Student: The target is a DUF4262 domain-containing protein from Mycobacterium, with this sequence: MCWKCDHPDSTMQEWLELIYAAVQENGWIVQYVTGRTPFAYTIGLHERGLPELLVTGMPPQRARLVLNTVAGYLVDGGRPVPGERMLIGGELLLDFVQVQHPIAHLKFAFSIYGPDLRALQVVWPDEQGHRPWCAEFSNDGVPQPVFGVRVDPPDTPNRR

The starting design is a 71-residue minibinder: MDPFLKYYNEMKEAVKNRDPDITEEEMIAVFRRVGARYRPEVPESEREDFDYLVENMLDMVFGPRLPGEQQ

The predicted pose of the binder on its target:
Amino acid sequence: MCWKCDHPDSTMQEWLELIYAAVQENGWIVQYVTGRTPFAYTIGLHERGLPELLVTGMPPQRARLVLNTVAGYLVDGGRPVPGERMLIGGELLLDFVQVQHPIAHLKFAFSIYGPDLRALQVVWPDEQGHRPWCAEFSNDGVPQPVFGVRVDPPDTPNRR
Amino acid sequence: MDPFLKYYNEMKEAVKNRDPDITEEEMIAVFRRVGARYRPEVPESEREDFDYLVENMLDMVFGPRLPGEQQ
């Protein structure tokens, strides 16, 4: 089905209204985007003055769990810093990268909140501890694209 | 103005003001042609993100363009 053929511009507005209502009911939601390079992002954290969160390279259930965990951490006052690492669940050591162009990736969140939207990508290690910028990163052929510029200085690596 | 926002706004207006007889294929060509016009204004290191924007706007307007979903 073609969205335009079945859902004209007024129908897009109705869809955004349903998303917004779900945000009001739940505090935030997780939108999963299928396609060539699937990813997930939150919608609603912006209303709390927080960046939205985004993750790539994960299946839907895991993506939702990770994003909800990190979102809860932000709501509770946690403030991850790009270039700093955060240990979640005692086992998953996350990096954070500021999303350089949220308009390019968080399309429904941008449609609701506009150009002031900020987003952090949650970057996660493979089973051997490699990040997607490492040539040895492996996720069974599923890439983890990074939608921003890594903060680590080349000669002083972040060890936290 | 940011070329990402320029493209976004121009394509929103183009869809809103489209010829009522325009075909889906013709409108997709407009998205791509306008994208090609703005792409040189985008710093080279950011052009992959700009290409994501173009594709994501096409997906929002027309739905996924997988073979079985282009009907």

How does it sit on the target?

Tutor: Mainly through its third helix. Binder E46 hydrogen-bonds to target Q100 and H101, D49 to H105, and N56 to the backbone of A104. Binder Y52 rests on target H105, L53 on I103 and A104, M60 on M12, K107 and F108, and V61 on W3. From helix 1, binder F4 meets target H101, I103 and A104, while Y8 meets I103 and F110.

All structures and binding effects here are computed, not measured. Each mutant is made from and compared with the best design so far, the reference.

Student: What does D49→N + Y52→H + E55→Y do in helix 3?

Tutor: Predicted affinity falls sharply, so the start remains the reference. Binder D49 and Y52 originally engage target H105, while E55 has no lasting partner. The mutant cannot be placed reliably. Disturbing the H105 contacts may contribute, but no single replacement can be blamed.

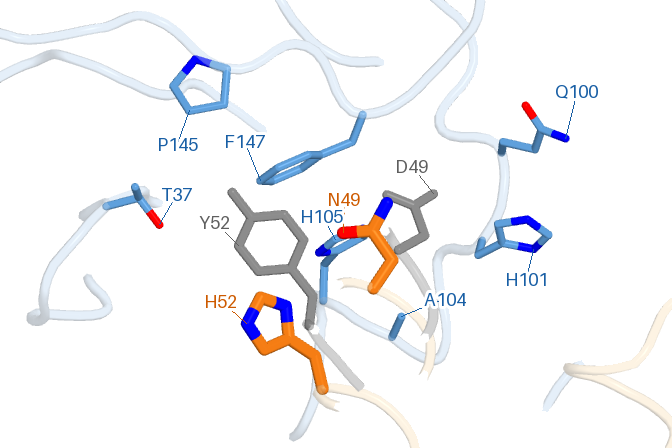
D49→N + Y52→H, with old side chains gray, new ones orange, and target T37, Q100, H101, A104, H105, P145 and F147 blue. These views use one predicted model apiece and draw its polar contacts as dashes; some don't hold up in repeat predictions, and the text doesn't count them.

Student: And Y52→L + M60→L + Q70→E?

Tutor: This mutant is predicted to bind more tightly and becomes the reference. The binder shifts, with position 52 moving from target H105 to A104. Position 60 keeps target K107 but trades M12 and F108 for F110 and S111. Binder F4 and Y8 leave target I103, and Y8 gains P115. Loop position 70 has no stable contact either way, so the leucines fitting nonpolar surfaces are a plausible, though unproven, explanation.

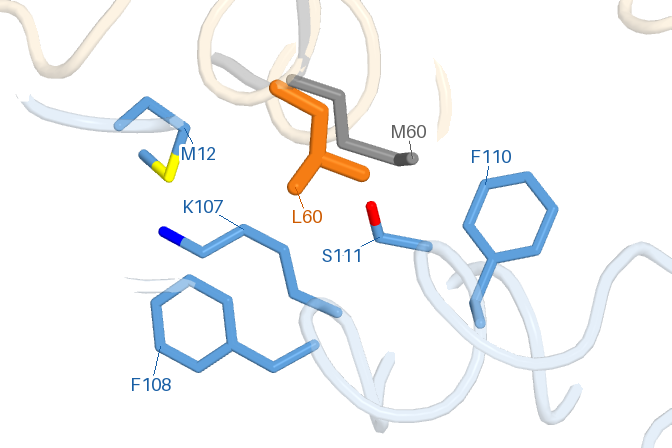
M60→L near target M12, K107, F108, F110 and S111, with the old binder laid onto the new pose.

Student: How does E24→F + E46→S + D49→A fare?

Tutor: It is expected to reduce affinity greatly. In helix 2, F24 lies against target W3, which glutamate only grazes. But binder S46 loses target Q100 while keeping H101, and A49 gives up the hydrogen bond to H105. Binder L60 also loses target K107 and F110, though D59 gains K107. Shortening both helix 3 acids probably costs more than the aromatic contact returns.

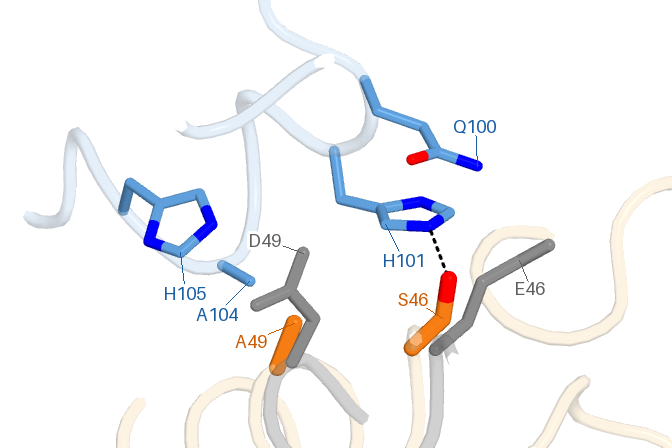
E46→S + D49→A beside target Q100, H101, A104 and H105.

Student: What about F4→T + I22→V + F62→G?

Tutor: Predicted affinity is far lower. In the reference, binder F4 touches target H101, F62 in helix 3 leans on W3, and loop residue I22 skims W3. The mutant has no dependable placement. Removing two aromatic rings, and putting flexible glycine in a helix, could undermine both interface and fold.

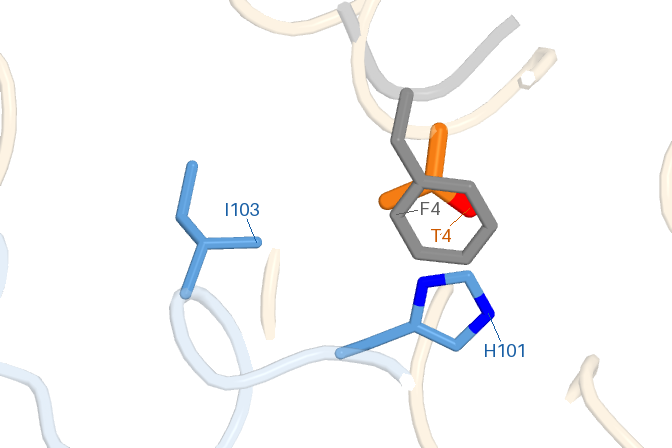
F4→T beside target H101 and I103.

Student: And E24→M alone?

Tutor: It is predicted to impair binding. Glutamate and methionine both merely brush target W3, so the contacts do not explain the decline.

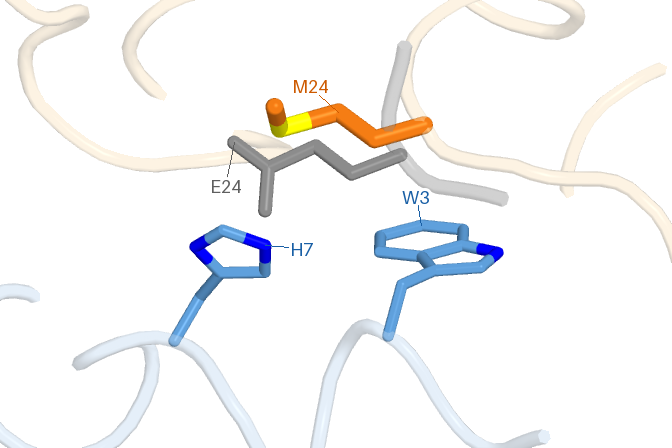
E24→M near target W3 and H7.

Student: What happens with D49→E?

Tutor: Predicted affinity is essentially unchanged, and the reference keeps D49. The longer glutamate no longer lies against target H101 and A104, but still touches and hydrogen-bonds to H105. That suggests a carboxylate reaching this histidine matters more than its exact length.

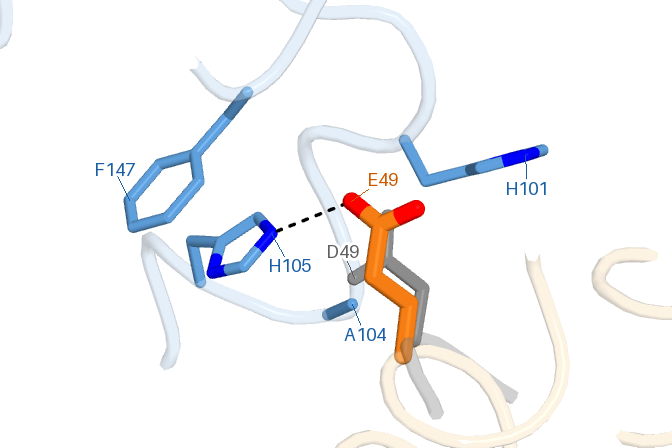
D49→E with target H101, A104, H105 and F147.

Student: What does K12→M do in the binder's first helix?

Tutor: Predicted affinity rises, making this the reference. The lysine has no persistent partner, whereas the methionine touches target M1. Elsewhere, binder L53 and M57 gain target F110 and N56 gains a hydrogen bond to the I103 backbone, while L60 loses K107. A nonpolar side chain here may help helix 3 settle against the target.

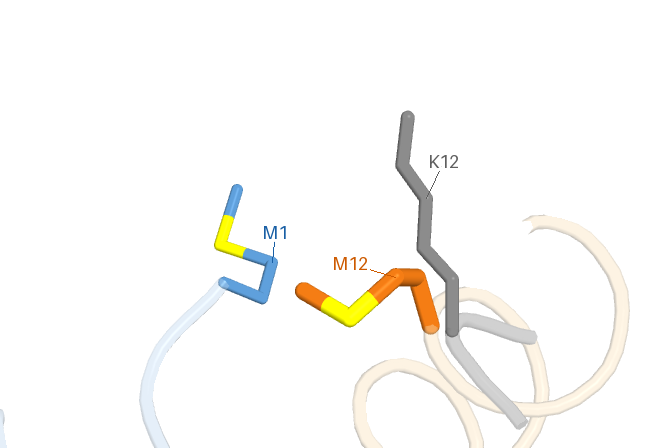
Binder K12→M beside target M1.

Student: How about R18→Y + L52→D + G68→F?

Tutor: That mutant is predicted to bind much more weakly. Binder loop residue R18 lies on target W3 and forms a salt bridge with D6; tyrosine only grazes W3. Position 52, now charged, moves from target A104 to H105. In the binder's tail, F68 finds target W15, I19, A22, I29 and Q31, where glycine holds nothing. The binder shifts, losing contacts that include E46's hydrogen bond to target Q100 and L53's hold on F110. The new patch apparently cannot compensate.

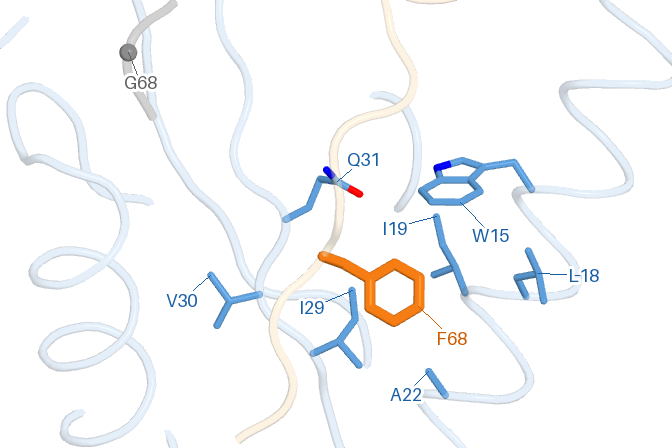
G68→F among target W15, I19, A22, I29 and Q31, with the old binder laid onto the new pose.

Student: And E69→P, also in the tail?

Tutor: It is expected to enhance affinity and joins the reference. Glutamate brushes target W15, proline has no regular contact, and binder M12 loses target M1. Those changes do not explain the gain, though proline might help by restricting the tail's motion.

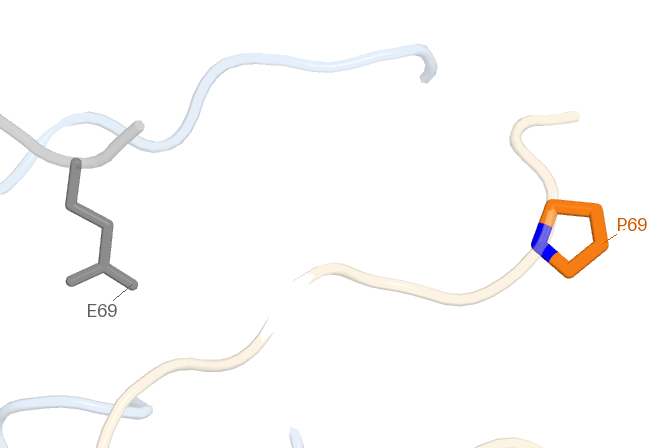
E69→P, with the old binder laid onto the new pose and no target residue close enough to draw.

Student: What does M57→Y do in helix 3?

Tutor: Predicted affinity falls steeply. Methionine rests on target F110; tyrosine instead meets K107 and hydrogen-bonds to the I103 backbone. The binder shifts, gaining contacts with target I103 and A104, but its R18 and M27 leave W3 and its Y8 leaves P115. The bulkier ring seems to win a hydrogen bond at the expense of the wider fit.

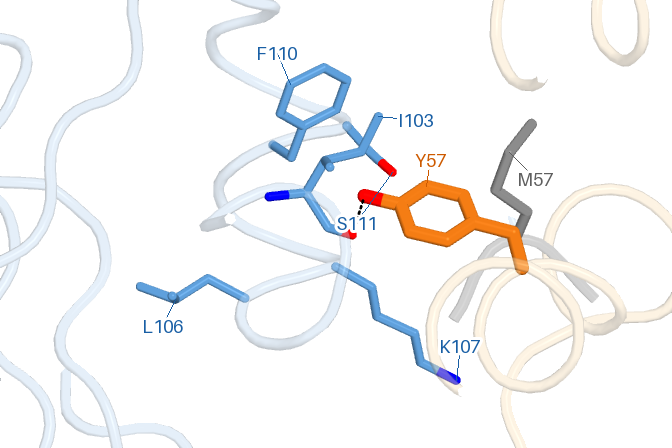
M57→Y near target I103, K107 and F110, with the old binder laid onto the new pose.

Student: And L53→K?

Tutor: This is predicted to impair binding severely. Leucine sits against target I103 and F110, and with lysine no trustworthy arrangement emerges. A charge is probably poorly tolerated against those hydrophobic side chains.

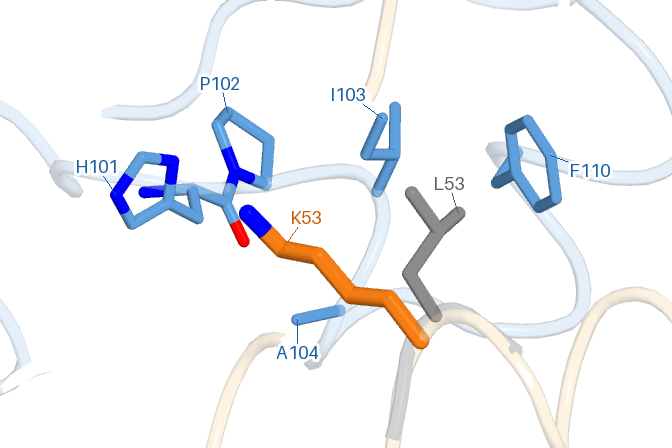
L53→K near target I103, A104 and F110, with the mutant laid onto the reference pose.

Student: What about D59→A, further along that helix?

Tutor: Predicted affinity is much lower. Aspartate lies against target K107 and forms a salt bridge with it, while alanine scarcely reaches target K107 or M12. Losing the charge pair is the likely cause.

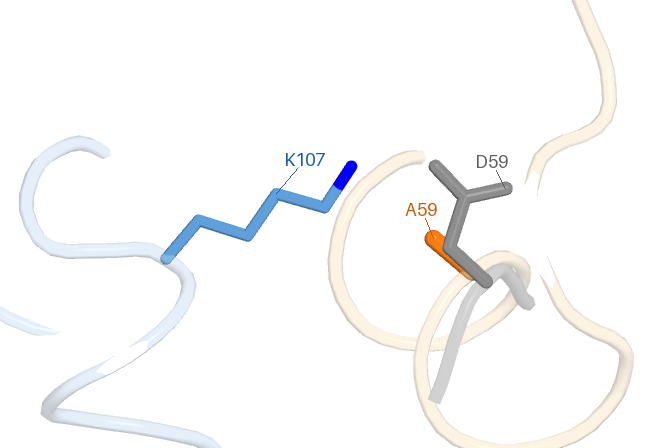
D59→A beside target K107.

Student: How does D49→N + N56→W + F62→I turn out?

Tutor: It is expected to reduce affinity substantially. Binder W56 spreads over target M12, K107, F108 and F110 and hydrogen-bonds to S111, but asparagine's bonds to the I103 and A104 backbone disappear. Binder N49 loses the bond to target H105, I62 loses W3, and in the shifted complex E46 loses Q100. Broader coverage seems a poor exchange for these interactions, although the replacements' effects cannot be separated.

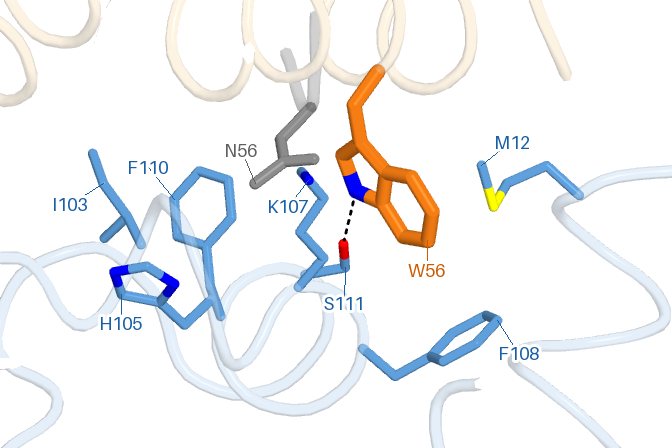
N56→W among target M12, I103, K107, F108, F110 and S111.

Student: And D59→P?

Tutor: The mutant is predicted to bind far more weakly. The salt bridge to target K107 vanishes, proline just skims F108, and the binder sits in a different pose. Besides removing the charge, proline may distort helix 3.

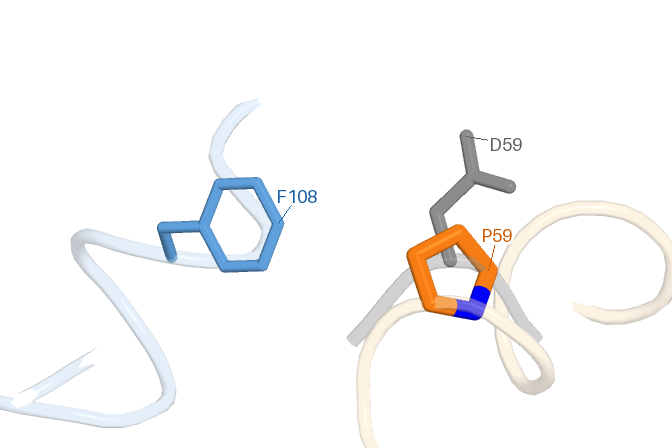
D59→P near target F108, with the old binder laid onto the new pose.

Student: What about D59→V?

Tutor: Predicted affinity again falls a long way. Valine touches target M12 instead of pairing with K107, and binder D49 loses target H101. Alanine, proline and valine all lack the negative charge, which supports a role for the salt bridge.

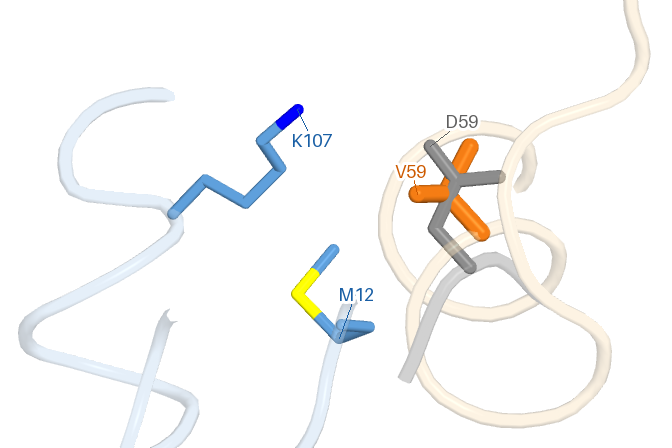
D59→V with target M12 and K107.

Student: What comes of L5→F + M27→V + L60→M, one in each helix?

Tutor: Together they are predicted to impair binding greatly. Binder F5 settles on target P115, which leucine hardly reaches. Binder V27 retains target W3, and M60 retains F110 and S111. The binder shifts and its N56 loses target F110, but the contacts offer little explanation for so large a decline.

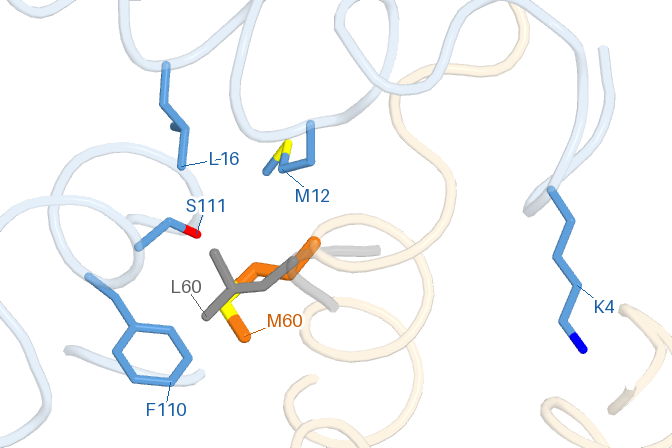
L60→M near target K4, M12, L16, F110 and S111.

Student: Which design is best overall?

Tutor: The one carrying K12→M + Y52→L + M60→L + E69→P + Q70→E. Its predicted affinity is far higher than the start's, and its interface is modelled with confidence. Its sequence is: MDPFLKYYNEMMEAVKNRDPDITEEEMIAVFRRVGARYRPEVPESEREDFDLLVENMLDLVFGPRLPGPEQ

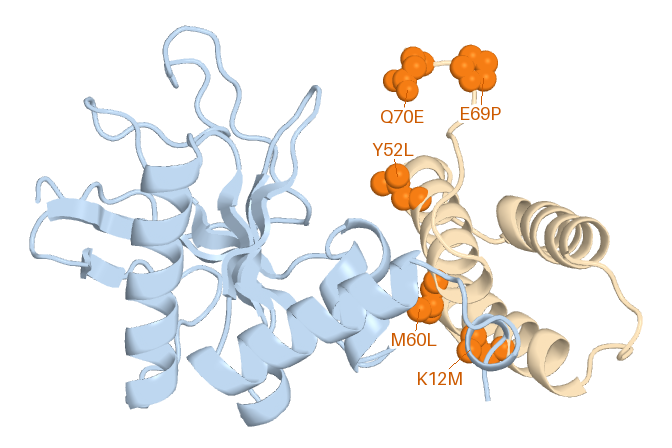
The final complex, with the target pale blue, the binder pale orange, and side chains that differ from the start as orange spheres.

Student: So what does this target want from a binder?

Tutor: The predictions favor a helix with a hydrophobic face and well-placed polar partners. Binder L52, L53, M57 and L60 supply nonaromatic packing across target I103, A104, F110 and S111. Acids suit position 46 for target Q100 and H101, position 49 for H105, and position 59 for K107, while asparagine at 56 bonds to the target backbone.

Around that helix, the favored design keeps aromatic F4 against target H101 and Y8 against F110 and P115. It surrounds target W3 with residues including R18, M27 and F62, with R18 also pairing with target D6. Methionine at binder position 12 and proline at 69 are favored too, perhaps indirectly.

The predictions argue against lysine at 53, tyrosine at 57, methionine at 24 and removing the acid at 59, and against gaining new contacts at the cost of established ones.